# Shaping an antibody Fv against an Arthrobacter Activator of Hsp90 ATPase 1 family protein

Target sequence: MSAQLTTIEVEEFLPHSPAKVWRALTEPRLIARWLMENDFQAIVGHQFQMRGIPVPAVGFSGLVASEVLDVKAEKLLRISWRDANSGNSLNSTVTWSIAAEDTGTRLSLVHDGFNPDEPTHVASHRIMSGGWRNHVLPRLGQTLAELDSTESDSAELDS

Starting Fv: VH: EVQLQQPGPVLVKPGASVRMSCKASGYTLTFQPINWVKQSHGKSLEWIGIIFHQVEIIKYNQKFKGKATLTVDTSSSTAYMELNSLTSEDSAVYYCTRADLLFLLSSKKTYWGQGTSVTVSS VL: DVVLTQTPLSLPVNIGDQASISCKSTKSLVNEGGITLLDWYLQKPGQSPQLLIYLNSERASGVPDRFSGSGSGTDFTLKISRVEAEDLGVYYCFQLRNEPTFGSGTKLEIK

The site combined a proline-containing stretch of the target, around Pro54 to Phe60, with a helical region around Arg126 to Val136. Numbering is sequential along each chain. Binder residues carry VH or VL, and all others belong to the target. Every structure and binding effect here came from calculation rather than experiment.

## VH p.Phe31Gln/p.Phe52Met/p.Val55Asn, VL p.Leu55Tyr

VH Phe31 had no lasting contact, VH Phe52 met Val58 and Ile127, and VH Val55 lay against Ala123, Arg126 and Ile127. VL Leu55 touched Pro54.

Think of this set as a large predicted downgrade from the starting design. The Fv moved: VH Gln31 reached Arg126, VL Tyr55 added Ile53, and VH Met52 took over the patch that VH Asn55 abandoned. A polar amide probably suited that largely nonpolar surface poorly.

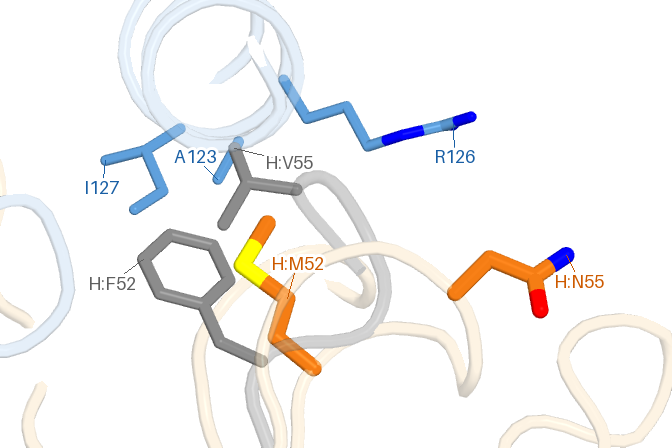
VH p.Phe52Met/p.Val55Asn near Ala123, Arg126 and Ile127, with the old binder overlaid on the new pose (old side chains gray, new orange, target blue). Each close-up shows one of several predicted models, with close polar atoms joined by dashes; the description keeps to bonds found in a majority of the models.

## VH p.Phe103Tyr/p.Leu104Phe/p.Leu105Gly/p.Ser107Thr

In CDR-H3, VH Phe103 contacted Phe60, Ile127 and Met128, VH Leu104 met Val136, and VH Leu105 met Leu35. VH Ser107 was unengaged.

With these substitutions, predicted association improved, and the variant became the current lead. VH Tyr103 added Val58 and a hydrogen bond to Ser124. VH Phe104 settled among Leu35, Trp81, Met128, Gly131, Trp132 and Val136, while VH Thr107 grazed Ile53. VH Gly105 hydrogen-bonded to the Leu35 backbone, and the unchanged VH Ser106 to those of Glu37 and Arg51. Fuller hydrophobic burial and a closer-lying loop plausibly worked together.

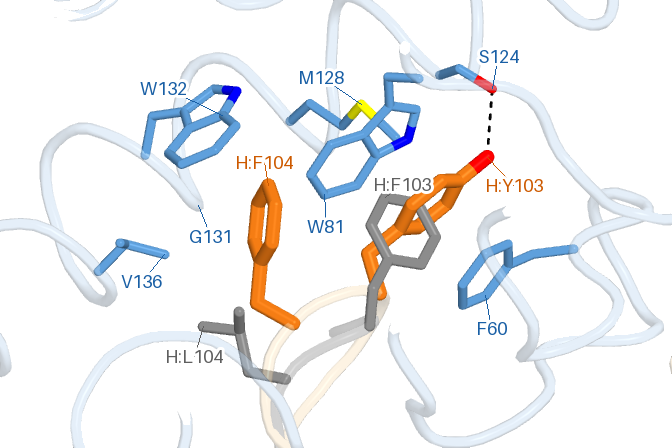
VH p.Phe103Tyr/p.Leu104Phe with Phe60, Trp81, Ser124, Met128 and Trp132.

## VH p.Glu56Met/p.Tyr103Leu, VL p.Gly33Arg/p.Tyr54Asp

VH Glu56 brushed Arg126, and VH Tyr103 lay between Phe60 and Ile127. VL Gly33 skirted Ser61, Leu63 and Ala84, while framework residue VL Tyr54 rested on Ile53.

This combination sharply weakened predicted affinity. No reliable binding arrangement emerged, so contacts could not explain the result, although removing aromatic rings from nonpolar partners may have contributed.

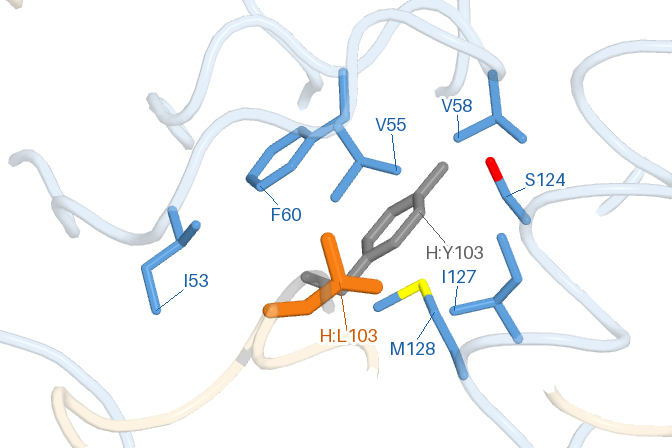
VH p.Tyr103Leu with Val58, Phe60, Ser124, Ile127 and Met128.

## VH p.Tyr103Lys/p.Ser106Asp, VL p.Asn31Asp/p.Gly33Asn

VH Tyr103 occupied its hydrophobic groove. VH Ser106 bonded to the Glu37 and Arg51 backbones, VL Asn31 to that of Ser61, and VL Gly33 lay near Leu63.

The predicted binding outlook was strongly negative. In an altered pose, VH Lys103 left the groove for a salt bridge with Glu37, and VH Phe104 lost Trp81 and Met128. VL Asn33 bonded to Asn85, but both aspartates disengaged, perhaps because carboxylates cannot donate hydrogen bonds to backbone carbonyls.

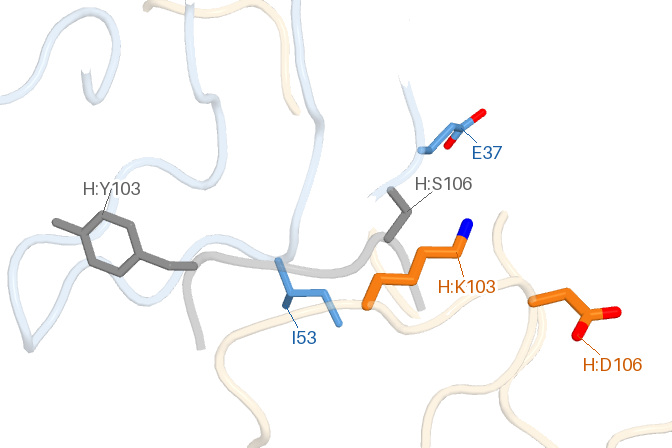
VH p.Tyr103Lys/p.Ser106Asp near Glu37 and Ile53, with the old binder overlaid on the new pose.

## VH p.Phe52Met/p.Tyr103Lys, VL p.Glu32Ser/p.Ile35Leu

VH Phe52 and VH Tyr103 both touched Val58 and Ile127. VL Glu32 met Asn85, and VL Ile35 met Pro54, Gly62 and Leu63.

Think of these changes as a severe loss in modelled binding. The Fv could not be placed reliably, leaving the cause open, though burying a lysine charge in the groove would be costly.

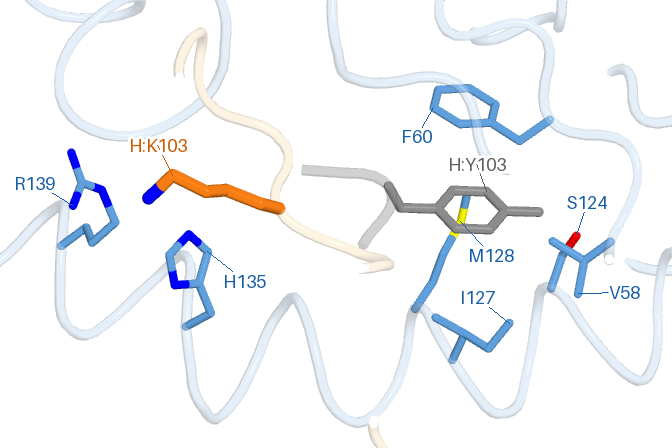
VH p.Tyr103Lys with Val58, Phe60, Ile127 and Met128, the variant overlaid on the earlier design's pose.

## VH p.Tyr103Val/p.Phe104Pro, VL p.Glu32Asp/p.Leu55Arg

VH Tyr103 filled the groove and VH Phe104 the adjoining Trp81 pocket. VL Glu32 touched Asn85, and VL Leu55 touched Pro54.

With this set, computed association deteriorated greatly. VH Val103 and VH Pro104 made only glancing contacts, VH Ser106 lost its bonds, and VL Asp32 hardly reached Asn85. VL Arg55 bonded to the Gly52 backbone but approached the like-charged Arg51. Emptied cavities and repulsion probably both mattered.

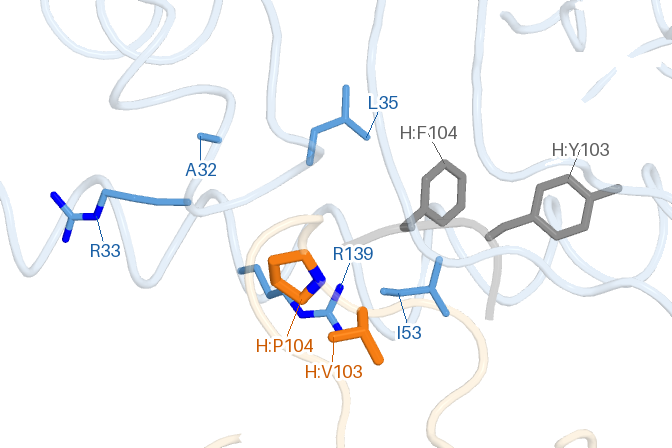
VH p.Tyr103Val/p.Phe104Pro near Leu35, Ile53 and Arg139, with the old binder overlaid on the new pose.

## VH p.Phe104Pro/p.Gly105Ile, VL p.Leu37Pro/p.Leu96Ile

VH Phe104 sat in the pocket, and VH Gly105 bonded to Leu35. VL Leu37 covered Pro54 and Pro56, and VL Leu96 also met Pro56.

These substitutions lowered predicted affinity. VH Pro104 kept the pocket contacts, but VH Ile105 turned toward His135, Val136 and Arg139, and VH Tyr103 lost Val58 and Ser124. Both new VL residues merely skimmed the target prolines. A rearranged loop and looser VL packing seemed likely causes.

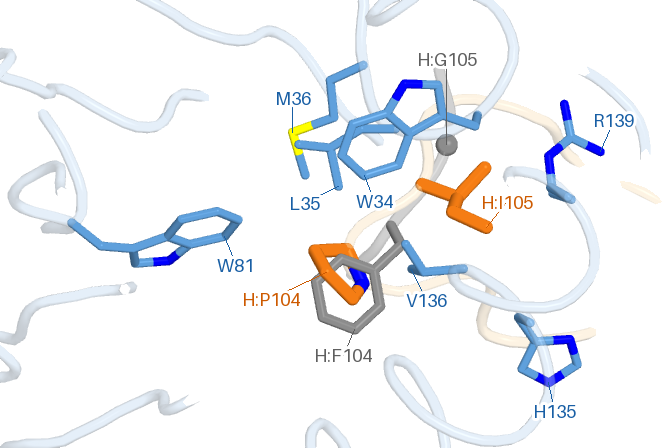
VH p.Phe104Pro/p.Gly105Ile with Leu35, Trp81, His135, Val136 and Arg139.

## VH p.Gln54Arg/p.Glu56Ile, VL p.Asn31Asp/p.Tyr54Trp

VH Gln54 bonded to and lay against Arg126, which VH Glu56 brushed. VL Asn31 bonded to Ser61, and VL Tyr54 met Ile53.

The binding outlook was computed to be much poorer. VH Arg54 kept only its backbone bond, and VH Ile56 had no partner. VL Asp31 switched to Asn85, VL Trp54 added Pro54, and VH Phe52 and VH Tyr103 both lost Val58. Making the loop more positive beside Arg126 may have hurt.

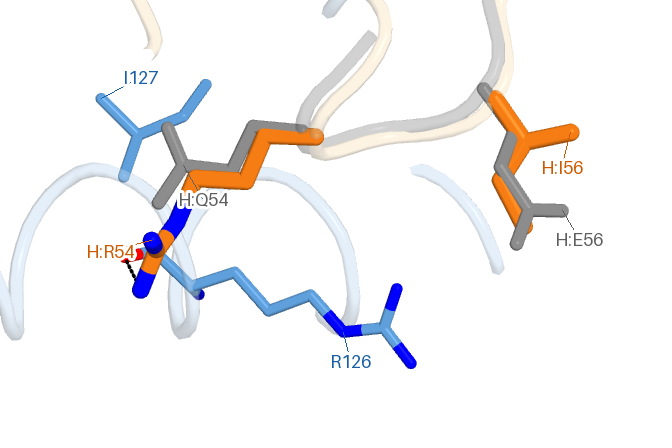
VH p.Gln54Arg/p.Glu56Ile with Arg126 and Ile127.

## VH p.Phe52Ile/p.Gln54Leu/p.Thr110Val, VL p.Leu96Phe

VH Phe52 contacted Val58 and Ile127, VH Gln54 held Arg126, and VH Thr110 was unengaged. VL Leu96 touched Pro56.

Think of this variant as a predicted upgrade, and it became the current lead. VL Phe96 spanned Pro54 and Pro56, a plausible gain because aromatic rings stack well on proline. VH Leu54 retained packing and a backbone bond with Arg126, while VH Val110 stayed clear. VH Ile52 made only light contact and VH Tyr103 lost its Ser124 bond, so the contacts explained the gain only partly.

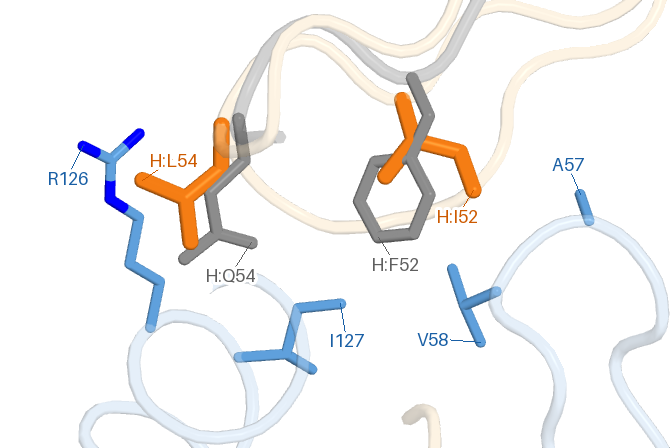
VH p.Phe52Ile/p.Gln54Leu with Ala57, Val58, Arg126 and Ile127.

## VH p.Lys59Met/p.Gly105Tyr, VL p.Asn31Tyr/p.Tyr54Leu

VH Lys59 grazed Ala57, and VH Gly105 bonded to Leu35. VL Asn31 bonded to Ser61, and VL Tyr54 rested on Ile53.

With these changes, modelled association fell steeply. VH Met59 changed little and VH Tyr105 kept the Leu35 bond, but VH Ser106 lost Glu37, possibly displaced by its bulkier neighbour. VL Tyr31 traded its hydrogen bond for packing around Pro54, Pro56 and Ser61, and VL Leu54 scarcely reached Ile53.

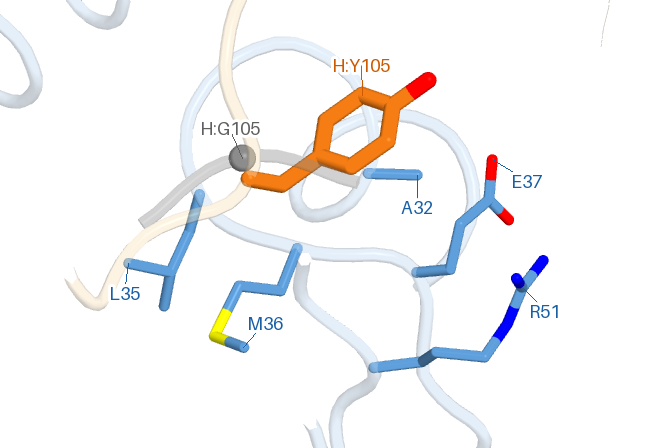
VH p.Gly105Tyr with Leu35, Met36, Glu37 and Arg51.

## VH p.Gln32Tyr/p.Phe104Tyr, VL p.Glu32Ser/p.Phe96Val

VH Gln32 brushed His135, and VH Phe104 filled the pocket. VL Glu32 touched Ser61 and bonded to Asn85, while VL Phe96 covered Pro54 and Pro56.

This set weakened expected affinity. VH Tyr32 had no partner, VL Ser32 still bonded to Asn85, and VL Val96 lost Pro54. VH Tyr104 kept the pocket and added Met36, but VH Ser106 lost Glu37. A buried hydroxyl and reduced proline coverage may have outweighed a salt bridge gained between VH Glu56 and Arg126.

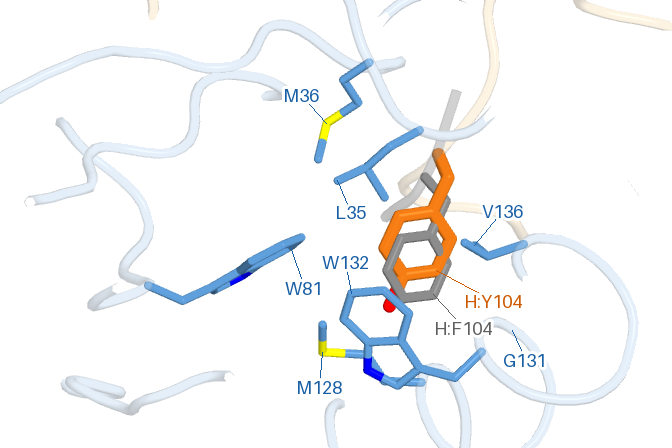
VH p.Phe104Tyr with Leu35, Met36, Trp81, Met128 and Trp132.

## VH p.Ile57Val/p.Ala99Ser/p.Leu102Thr/p.Phe104Pro

VH Ile57 skimmed Ala57 and Val58, and VH Ala99 was unengaged. VH Leu102 met Val55 and Ile127, and VH Phe104 occupied the pocket.

The predicted binding outlook was negative. VH Val57 and VH Ser99 behaved like their predecessors, but VH Thr102 moved to His135. VH Pro104 lost Leu35 and Val136, and VH Tyr103 lost Val58, Ser124 and Ile127. The smaller side chains probably seated the loop less well.

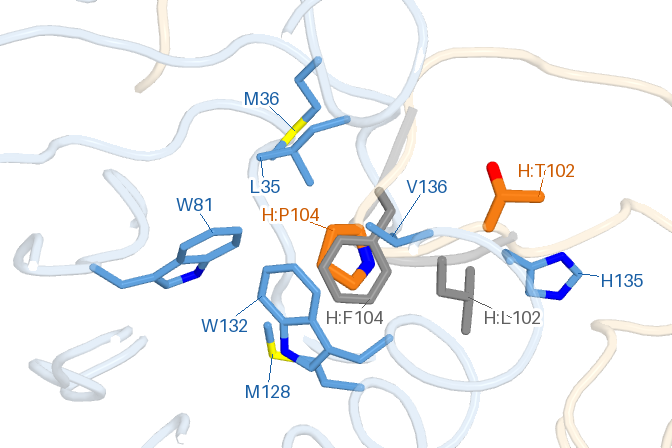
VH p.Leu102Thr/p.Phe104Pro with Leu35, Trp81, Met128, His135 and Val136.

## VH p.Glu56Asn/p.Ile57Asp, VL p.Glu32Arg/p.Gly33Asn

VH Glu56 had no lasting partner, and VH Ile57 skimmed Ala57 and Val58. VL Glu32 bonded to Asn85, and VL Gly33 lay near Leu63 and Ala84.

Think of this combination as a major predicted downgrade. VL Arg32 lost the Asn85 bond, although VL Asn33 bonded to Ser61 and Asn85. VH Asn56 stayed free, VH Asp57 only grazed Ala57, and VH Val55 lost Arg126. These modest changes did not explain so large a drop.

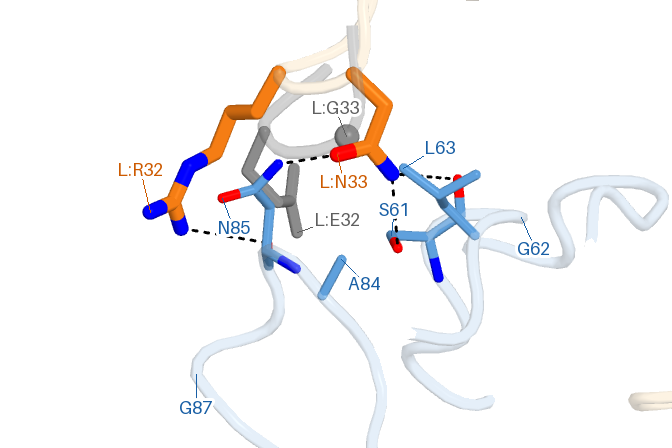
VL p.Glu32Arg/p.Gly33Asn with Ser61, Leu63, Ala84 and Asn85.

## VH p.Leu102Phe/p.Tyr103Lys, VL p.Tyr54Asn/p.Leu55Asn

VH Leu102 met Val55 and Ile127, and VH Tyr103 filled the groove. VL Tyr54 and VL Leu55 covered Ile53 and Pro54, respectively.

With these substitutions, predicted association deteriorated. The Fv repositioned, taking VH Phe102 to Gly131 and His135 and VH Lys103 to Gly52 and Ile53. VH Phe104 lost Trp81 and Met128, and the VL asparagines made little or no contact. Polar side chains again seemed poorly matched to nonpolar surfaces.

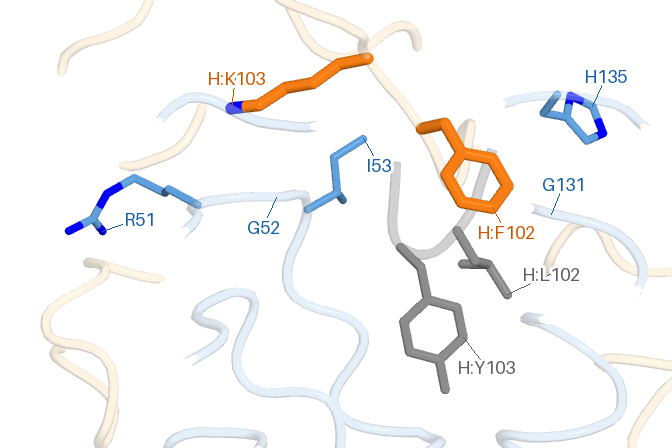
VH p.Leu102Phe/p.Tyr103Lys near Gly52, Ile53, Gly131 and His135, with the old binder overlaid on the new pose.

## The resulting design

The best design combined VH p.Phe103Tyr/p.Leu104Phe/p.Leu105Gly/p.Ser107Thr with VH p.Phe52Ile/p.Gln54Leu/p.Thr110Val and VL p.Leu96Phe. It was predicted to bind far better than the starting Fv, through a confidently modelled interface.

Final Fv: VH: EVQLQQPGPVLVKPGASVRMSCKASGYTLTFQPINWVKQSHGKSLEWIGIIIHLVEIIKYNQKFKGKATLTVDTSSSTAYMELNSLTSEDSAVYYCTRADLLYFGSTKKVYWGQGTSVTVSS VL: DVVLTQTPLSLPVNIGDQASISCKSTKSLVNEGGITLLDWYLQKPGQSPQLLIYLNSERASGVPDRFSGSGSGTDFTLKISRVEAEDLGVYYCFQFRNEPTFGSGTKLEIK

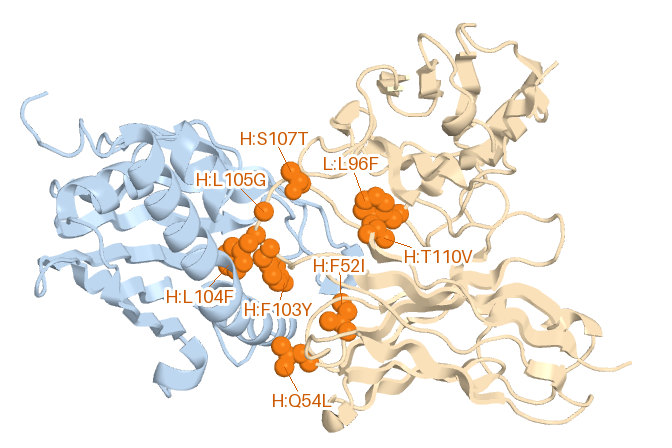
The final complex, with the target pale blue, the binder pale orange and side chains that differ from the start as orange spheres.

## What this target wants from a binder

Substitutions always came in groups, so each position's role remained an inference. The predictions favored an aromatic CDR-H3 core, with VH Tyr103 in the groove between Phe60 and Ile127 and VH Phe104 in the pocket lined by Trp81 and Trp132. Beside it, small VH Gly105 and VH Ser106 bonded to the target backbone.

They also favored nonpolar cover: VH Leu54, VH Val55 and VH Leu102 around Arg126 and Ile127, and VL Ile35, VL Leu37, VL Tyr54, VL Leu55 and VL Phe96 over Ile53, Pro54 and Pro56. VL Asn31 and VL Glu32 supplied hydrogen bonds to Ser61 and Asn85.

The predictions disfavored variants with a nonaromatic residue at VH 103, proline or tyrosine at VH 104, bulk at VH 105, or a replacement for VL Asn31 or VL Tyr54. Added positive charge near Arg51 or Arg126 also looked unfavorable, and new polar contacts did not appear to repay lost hydrophobic burial.